Designing a minibinder against chromosomal protein MC1

The surface this binder covers on chromosomal protein MC1, from Halobacteria, takes in a helix rich in arginine and lysine, several stretches of strand, and a nonpolar patch built around a tryptophan and nearby prolines. The binder has 64 residues and lays three helices against it. All structures and binding outcomes here are computed predictions, not measurements.

Target sequence: MVREDGKRNFVMLEDGEKTKQFTGEMPRQAALKAARRLDGYESYDSESDAEADPTEIRLLERGTDRVHIYHAWAWEDTAPNTKPGWMKENNVSSVMRGNVSKQRIEHTDT

Starting binder sequence: MSKEEFQDMLYDLYSQARRNDSEEGWEILDAFYESQGGEAATQAARQWLLRVWRKQDEEEEEEQ

The predicted pose of the binder on its target:
Amino acid sequence: MVREDGKRNFVMLEDGEKTKQFTGEMPRQAALKAARRLDGYESYDSESDAEADPTEIRLLERGTDRVHIYHAWAWEDTAPNTKPGWMKENNVSSVMRGNVSKQRIEHTDT
Amino acid sequence: MSKEEFQDMLYDLYSQARRNDSEEGWEILDAFYESQGGEAATQAARQWLLRVWRKQDEEEEEEQ
């Protein structure tokens, strides 16, 4: 279902059950929101290590039969030496980053 | 803009600027933060993110 502002609604599926809902103008945006809410970043301090142990994210696009499948990973990323103003002002030295890889689209029967 | 929406966009901008070490991305992030999600800065951030994400989708589809 596409909202007036161009955003689409996605529902994350876990074991076929609807869980969290995410909005996005693209499926990738919704997938990235889901990736940041995964509980894996403290176990990894580099993207390479995180990427080797991805989590599957299944996003049902509401109003359609499409389930967008992504692999997602998250890690703790140390801030760059030259921090943006946001990080300087708030004394942020690291952030959890997420990334995703598009896998496929599956279609529901019903 | 809600606090959650502001934080999500801030993280999206940071992630893409960091990934590409993008001068444009850093400038957009700073403008977005300094304006506290002001309308013009938000639109610029949105358009930049969509451009980057569309390119990533295209690259991944070409690999399949």

Each step mutates the best design so far and is compared with it. Mutations are always in the binder, and they carry forward only where stated.

Step 1 combines R18K and W53M. R18, in helix 1, forms a salt bridge with target D77, hydrogen bonds to the target's T78 backbone and touches its P80 and R97. W53, in helix 3, rests on target M26, R28, Q29 and L32. Predicted affinity falls. Lysine keeps the salt bridge but loses target T78 and P80, while methionine meets the same neighbors with a smaller side chain. Either could be responsible.

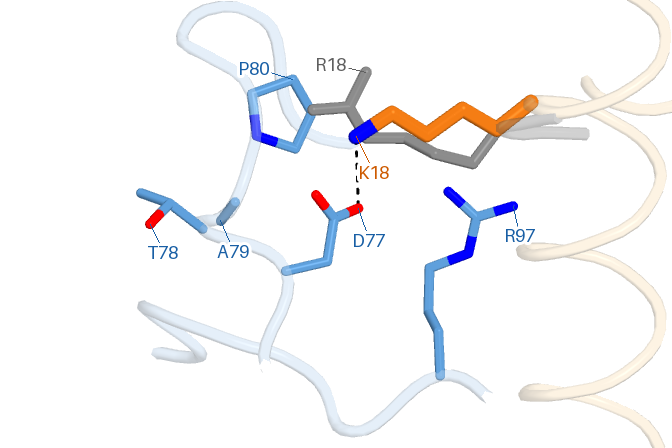
R18K beside target D77, T78, P80 and R97, with the old side chain gray, the new one orange and target residues blue. These views use one predicted model apiece and draw its polar contacts as dashes; some don't hold up in repeat predictions, and the text doesn't count them.

Step 2, Q64Y, changes the binder's last residue, which hydrogen bonds to the backbone of target K102. The result is a large fall in predicted affinity. Tyrosine finds no lasting partner, and far away binder D8 slips off target K33. The glutamine may help pin the tail down.

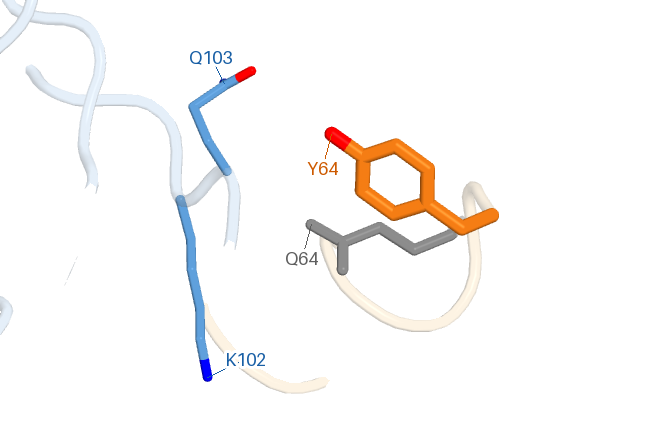
Q64Y near target K102 and Q103.

Step 3 is Y14F, which removes the hydroxyl from a ring lying among target P80, W86, M87, V95 and R97. Predicted affinity drops sharply. Phenylalanine keeps target M87 and R97 and picks up P84 but loses the rest, and binder S15 and R18 each give up a hydrogen bond. The hydroxyl probably helps seat the ring.

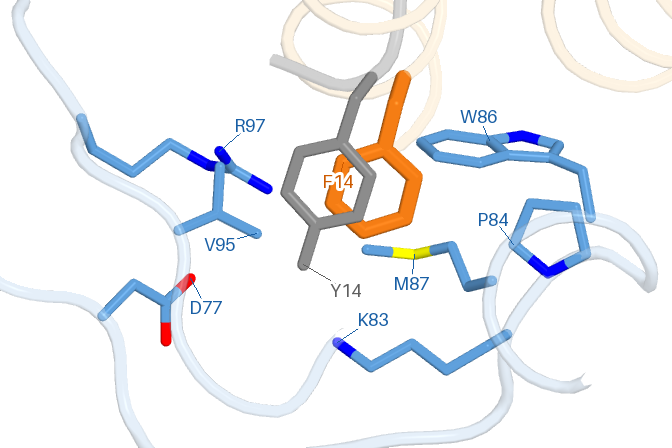
Y14F among target D77, P84, W86, M87, V95 and R97.

Step 4, Y11L, replaces a helix 1 tyrosine that leans on target R36 and W86. Predicted affinity rises, and the mutation is carried forward. Leucine keeps both contacts and adds target V95, while binder S15 gains a hydrogen bond to target R97. A compact aliphatic side chain may let the helix settle more snugly.

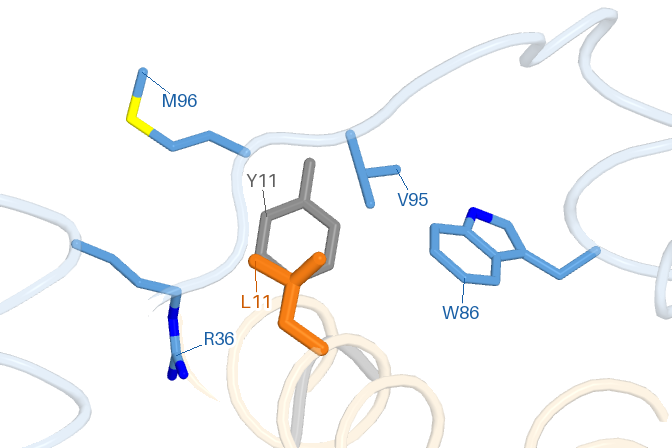
Y11L against target R36, W86 and V95.

Step 5 pairs L10M with D12Y. L10 touches target W86, and D12 forms a salt bridge with target R36. Predicted affinity falls steeply. Methionine still reaches the tryptophan, but tyrosine trades the salt bridge for contact with target Q29 and L32, and binder D8 loses target K33 and R37. Lost charge pairing is a plausible cause, though the mutations are not separated.

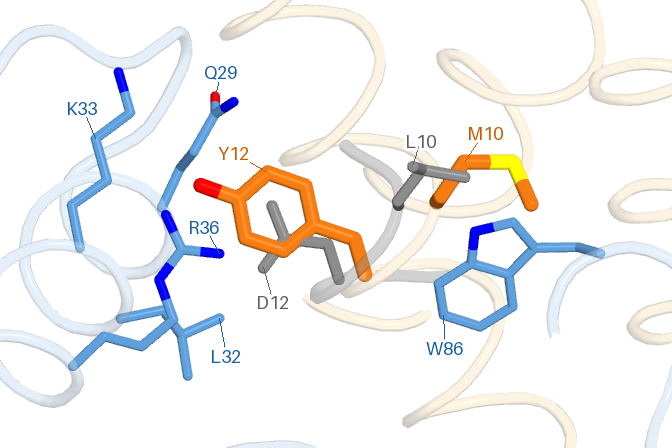
D12Y and L10M with target Q29, L32, R36 and W86.

In step 6, S15A replaces a serine that hydrogen bonds to target R97 through both backbone and side chain. Predicted affinity is about unchanged, and serine stays. Alanine only grazes the arginine, suggesting that these bonds contribute little and were not the main benefit of Y11L.

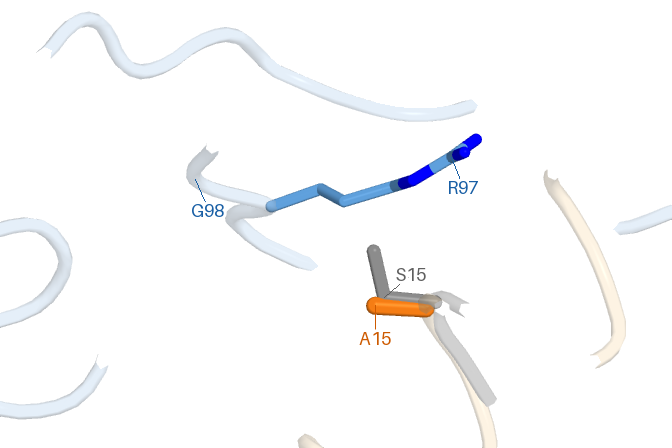
S15A beside target R97 and G98.

Step 7 makes E4K and L10M. E4 forms a salt bridge with target R37, and L10 lies against target W86. Together they lower predicted affinity. Methionine again keeps its contact, while lysine has no stable partner. Reversing a charge beside a basic helix is a likely cost, but L10M could also contribute.

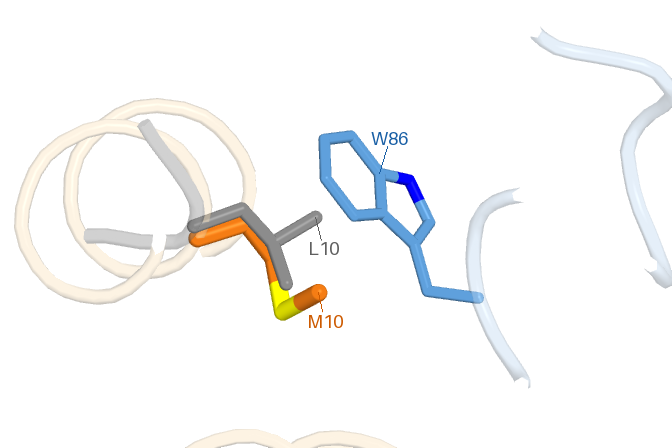
L10M against target W86.

Step 8, R19S, shortens a side chain that hydrogen bonds to target N99. Predicted affinity holds level, and the mutation is not kept. Serine bonds to target R97 instead, so one polar contact may simply substitute for another.

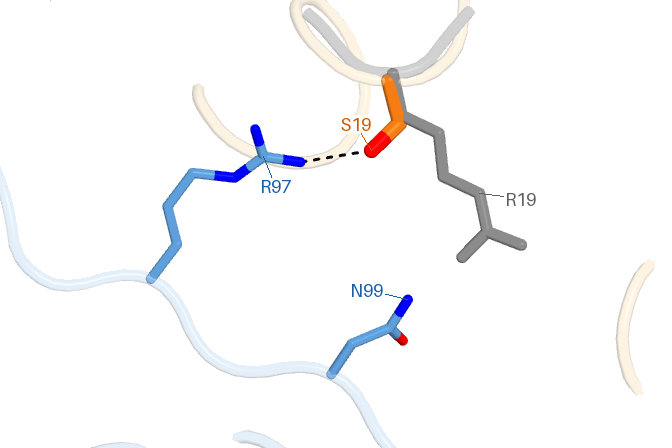
R19S near target R97 and N99.

Step 9 combines L11F and D12T. L11 sits against target R36, W86 and V95, and D12 pairs with the same arginine. A large drop in predicted affinity follows. Phenylalanine retains leucine's neighbors, but threonine hardly reaches target R36. The missing salt bridge is again a suspect, as is the return of a bulky ring to position 11.

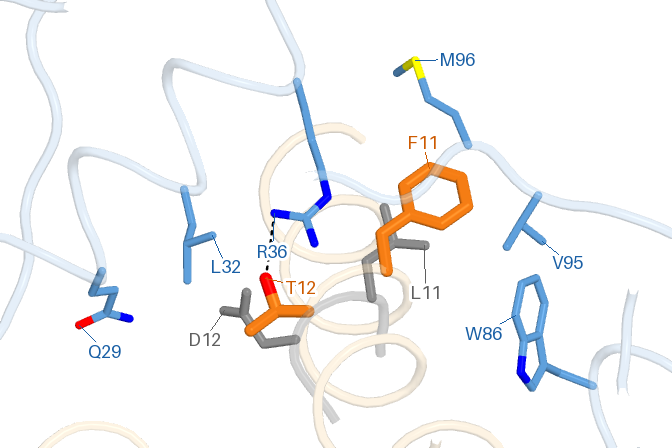
L11F and D12T with target R36, W86 and V95.

Step 10 is D57P, at a helix 3 aspartate that forms a salt bridge with target R28. Predicted affinity falls a long way. Proline makes no persistent contact, and binder E60 also loses its bridge to that arginine. Proline lacks both the charge and the backbone NH a helix needs, so it probably disturbs the whole segment.

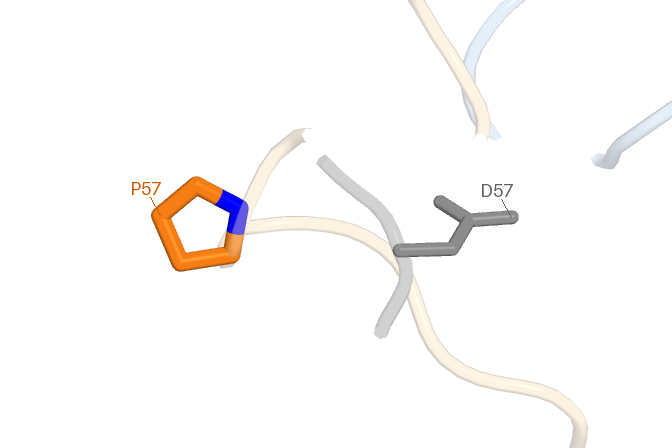
D57P, with the old binder laid onto the new pose and no target residue close enough to draw.

Step 11, L29A, trims a helix 2 leucine that touches target P84. Predicted affinity drops heavily, and the binder can no longer be placed reliably on the target. There are no new contacts to interpret, but the leucine's bulk may support both the interface and the binder's own fold.

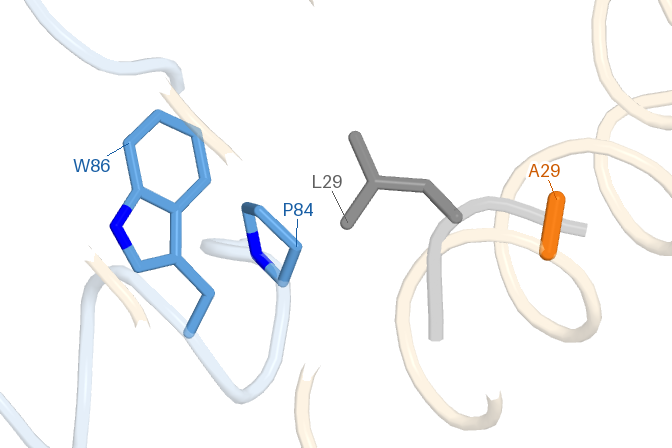
L29A laid onto the earlier design's pose, beside target P84 and W86.

In step 12, D30Q alters a residue that hydrogen bonds to the backbone of target G85. There is no real change in predicted affinity, and aspartate remains. Glutamine makes the same bond, so the negative charge appears unnecessary here.

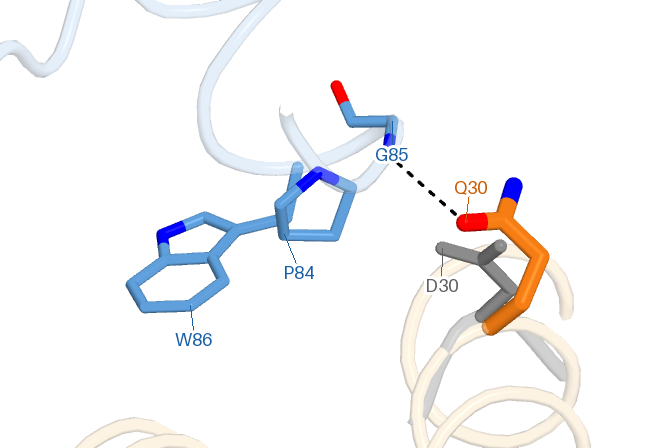
D30Q next to target P84, G85 and W86.

Step 13 makes E60D and E62A in helix 3. E60 forms a salt bridge with target R28, touches target S101 and K102, and hydrogen bonds to the latter's backbone. E62 has no regular partner on the target. Predicted affinity goes up, and both mutations join the best design so far. Aspartate keeps all of glutamate's contacts, alanine stays off the target, and binder Q56 now touches and hydrogen bonds to target R28. The shorter acid may draw the helix closer, or alanine may stabilize a helix crowded with negative charge.

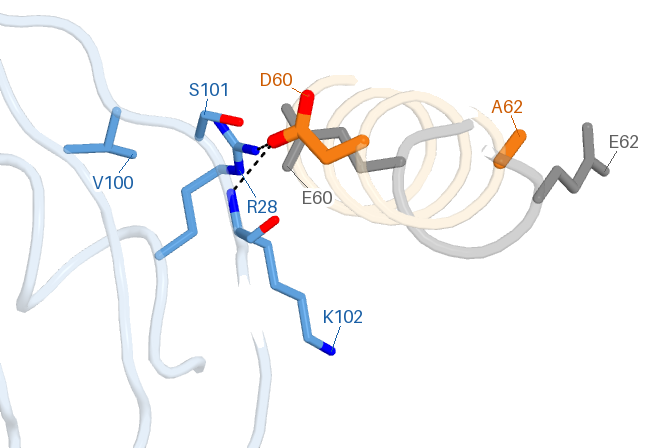
E60D and E62A with target R28, S101 and K102.

Step 14, D30N, returns to the aspartate bonded to the backbone of target G85. Predicted affinity stays about the same, and the mutation is left behind. Asparagine only brushes target P84 and G85, which suggests that even the hydrogen bond is dispensable.

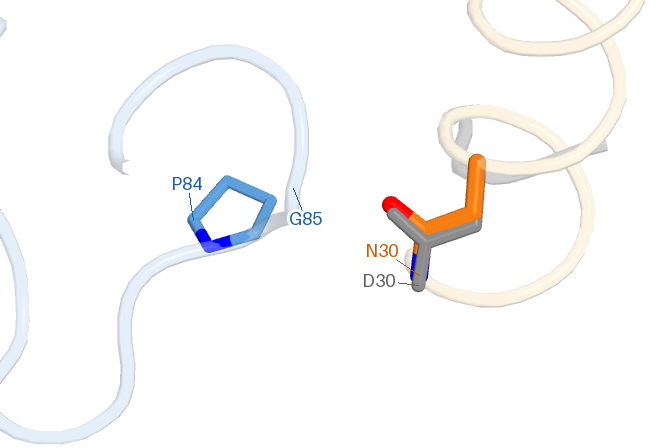
D30N near target P84 and G85.

Step 15 pairs R18D with L50I. R18 bridges to target D77 and contacts the target's T78, P80 and like-charged R97, while L50 rests on target E25 and M26. Predicted affinity hardly moves, and neither is kept. Isoleucine preserves leucine's contacts. Aspartate bridges to target R97 and now sits near the like charge of target D77. With both signs close by, either charge at position 18 may meet a similar balance of attraction and repulsion.

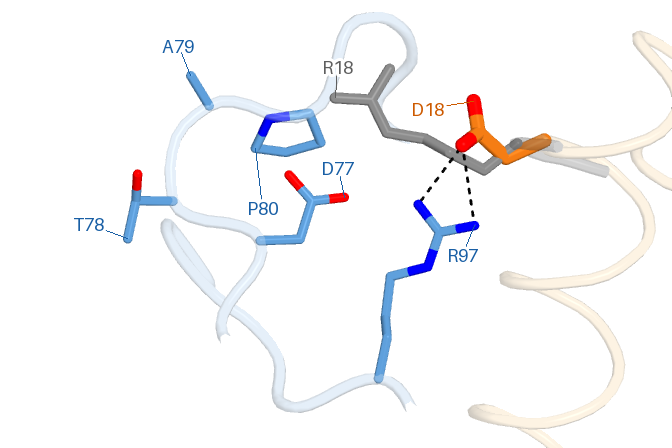
R18D near target D77, T78, P80 and R97.

Step 16 combines D12L and L29R. D12 pairs with target R36, and L29 now lies against target P84 and W86. Predicted affinity plunges, and no dependable bound arrangement emerges. Removing an acid from beside an arginine and putting a charge on a nonpolar patch could each be damaging.

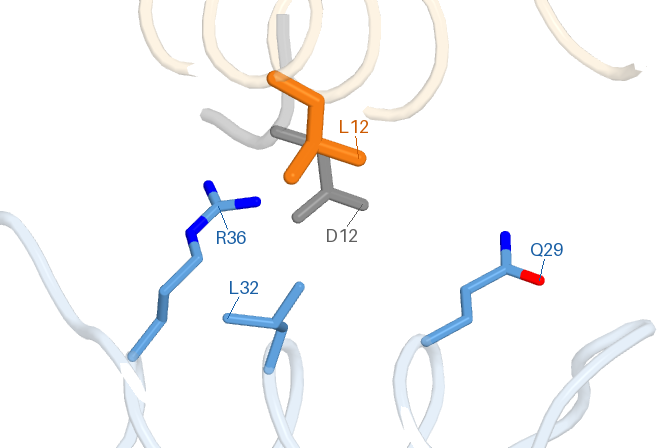
D12L with target Q29, L32 and R36.

Step 17 makes R18K and E23R. R18 contacts target D77, T78, P80 and R97, whereas E23, in helix 2, has no consistent target contact. Predicted affinity is essentially unchanged, so neither carries forward. Lysine keeps the salt bridge and, this time, the bond to the target's T78 backbone, and the new arginine stays unengaged. This hints that W53M was the costly mutation in step 1, although the background and the lysine's contacts differ.

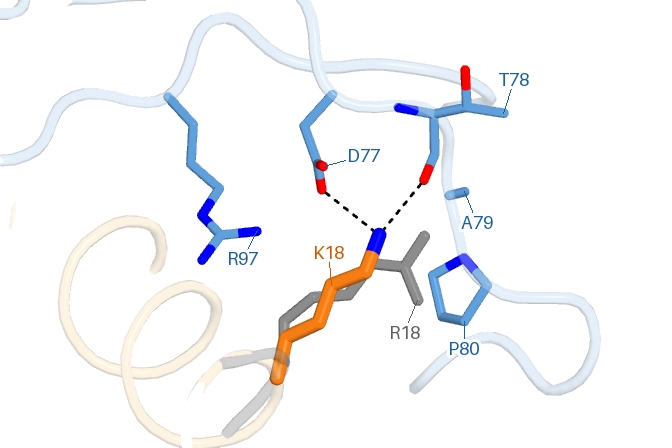
R18K alongside target D77, T78, P80 and R97.

Step 18 pairs D57V with E61Y. D57 bridges to target R28, hydrogen bonds to target Y70 and touches target K102, with which E61 forms a salt bridge. The fall in predicted affinity is large, and the binder's position becomes uncertain. Stripping acids from this basic patch is the likely reason, and valine is also a poor helix former.

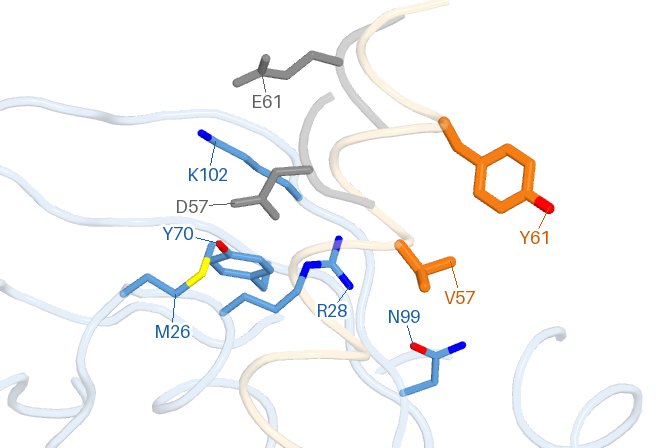
D57V and E61Y laid onto the earlier design's pose, near target R28, Y70 and K102.

The best design overall comes from step 13 and carries Y11L, E60D and E62A. Its predicted affinity is far above that of the starting binder, and its interface is modelled with confidence.

Final binder sequence: MSKEEFQDMLLDLYSQARRNDSEEGWEILDAFYESQGGEAATQAARQWLLRVWRKQDEEDEAEQ

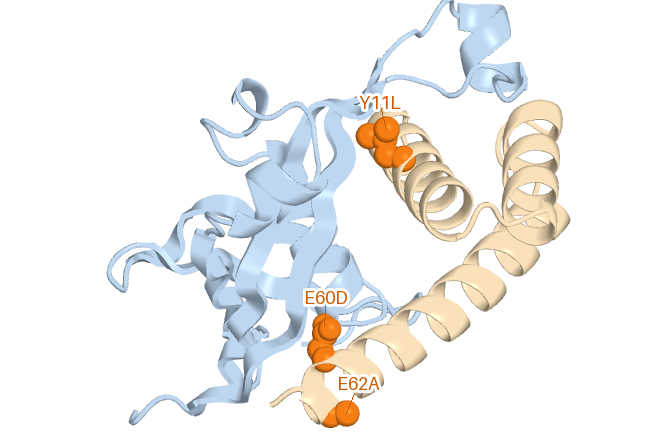
The whole final complex, with the target pale blue, the binder pale orange and the side chains changed by Y11L, E60D and E62A as orange spheres.

Against MC1, the predictions favor acids facing the basic patches. Binder E4, D8 and D12 meet target R36 and R37, while binder D57, D60 and E61 meet target R28 and K102. Every variant lacking D12 or D57 has much lower predicted affinity, although D12 is only ever changed alongside another residue. Aspartate at 60 and alanine at 62 are favored as a pair.

Around target W86, the predictions favor well-fitted hydrophobic side chains on the binder: leucine over tyrosine at 11, leucine over alanine at 29, and tyrosine over phenylalanine at 14, where the final design also hydrogen bonds to target D77. Elsewhere, glutamine is preferred to tyrosine at 64, and tryptophan is the safer choice at 53. Binder positions 15, 18, 19 and 30 appear more forgiving. The changes to avoid are removing or reversing the acids that face the basic patches, putting proline in helix 3, and shrinking or charging the leucine beside target P84.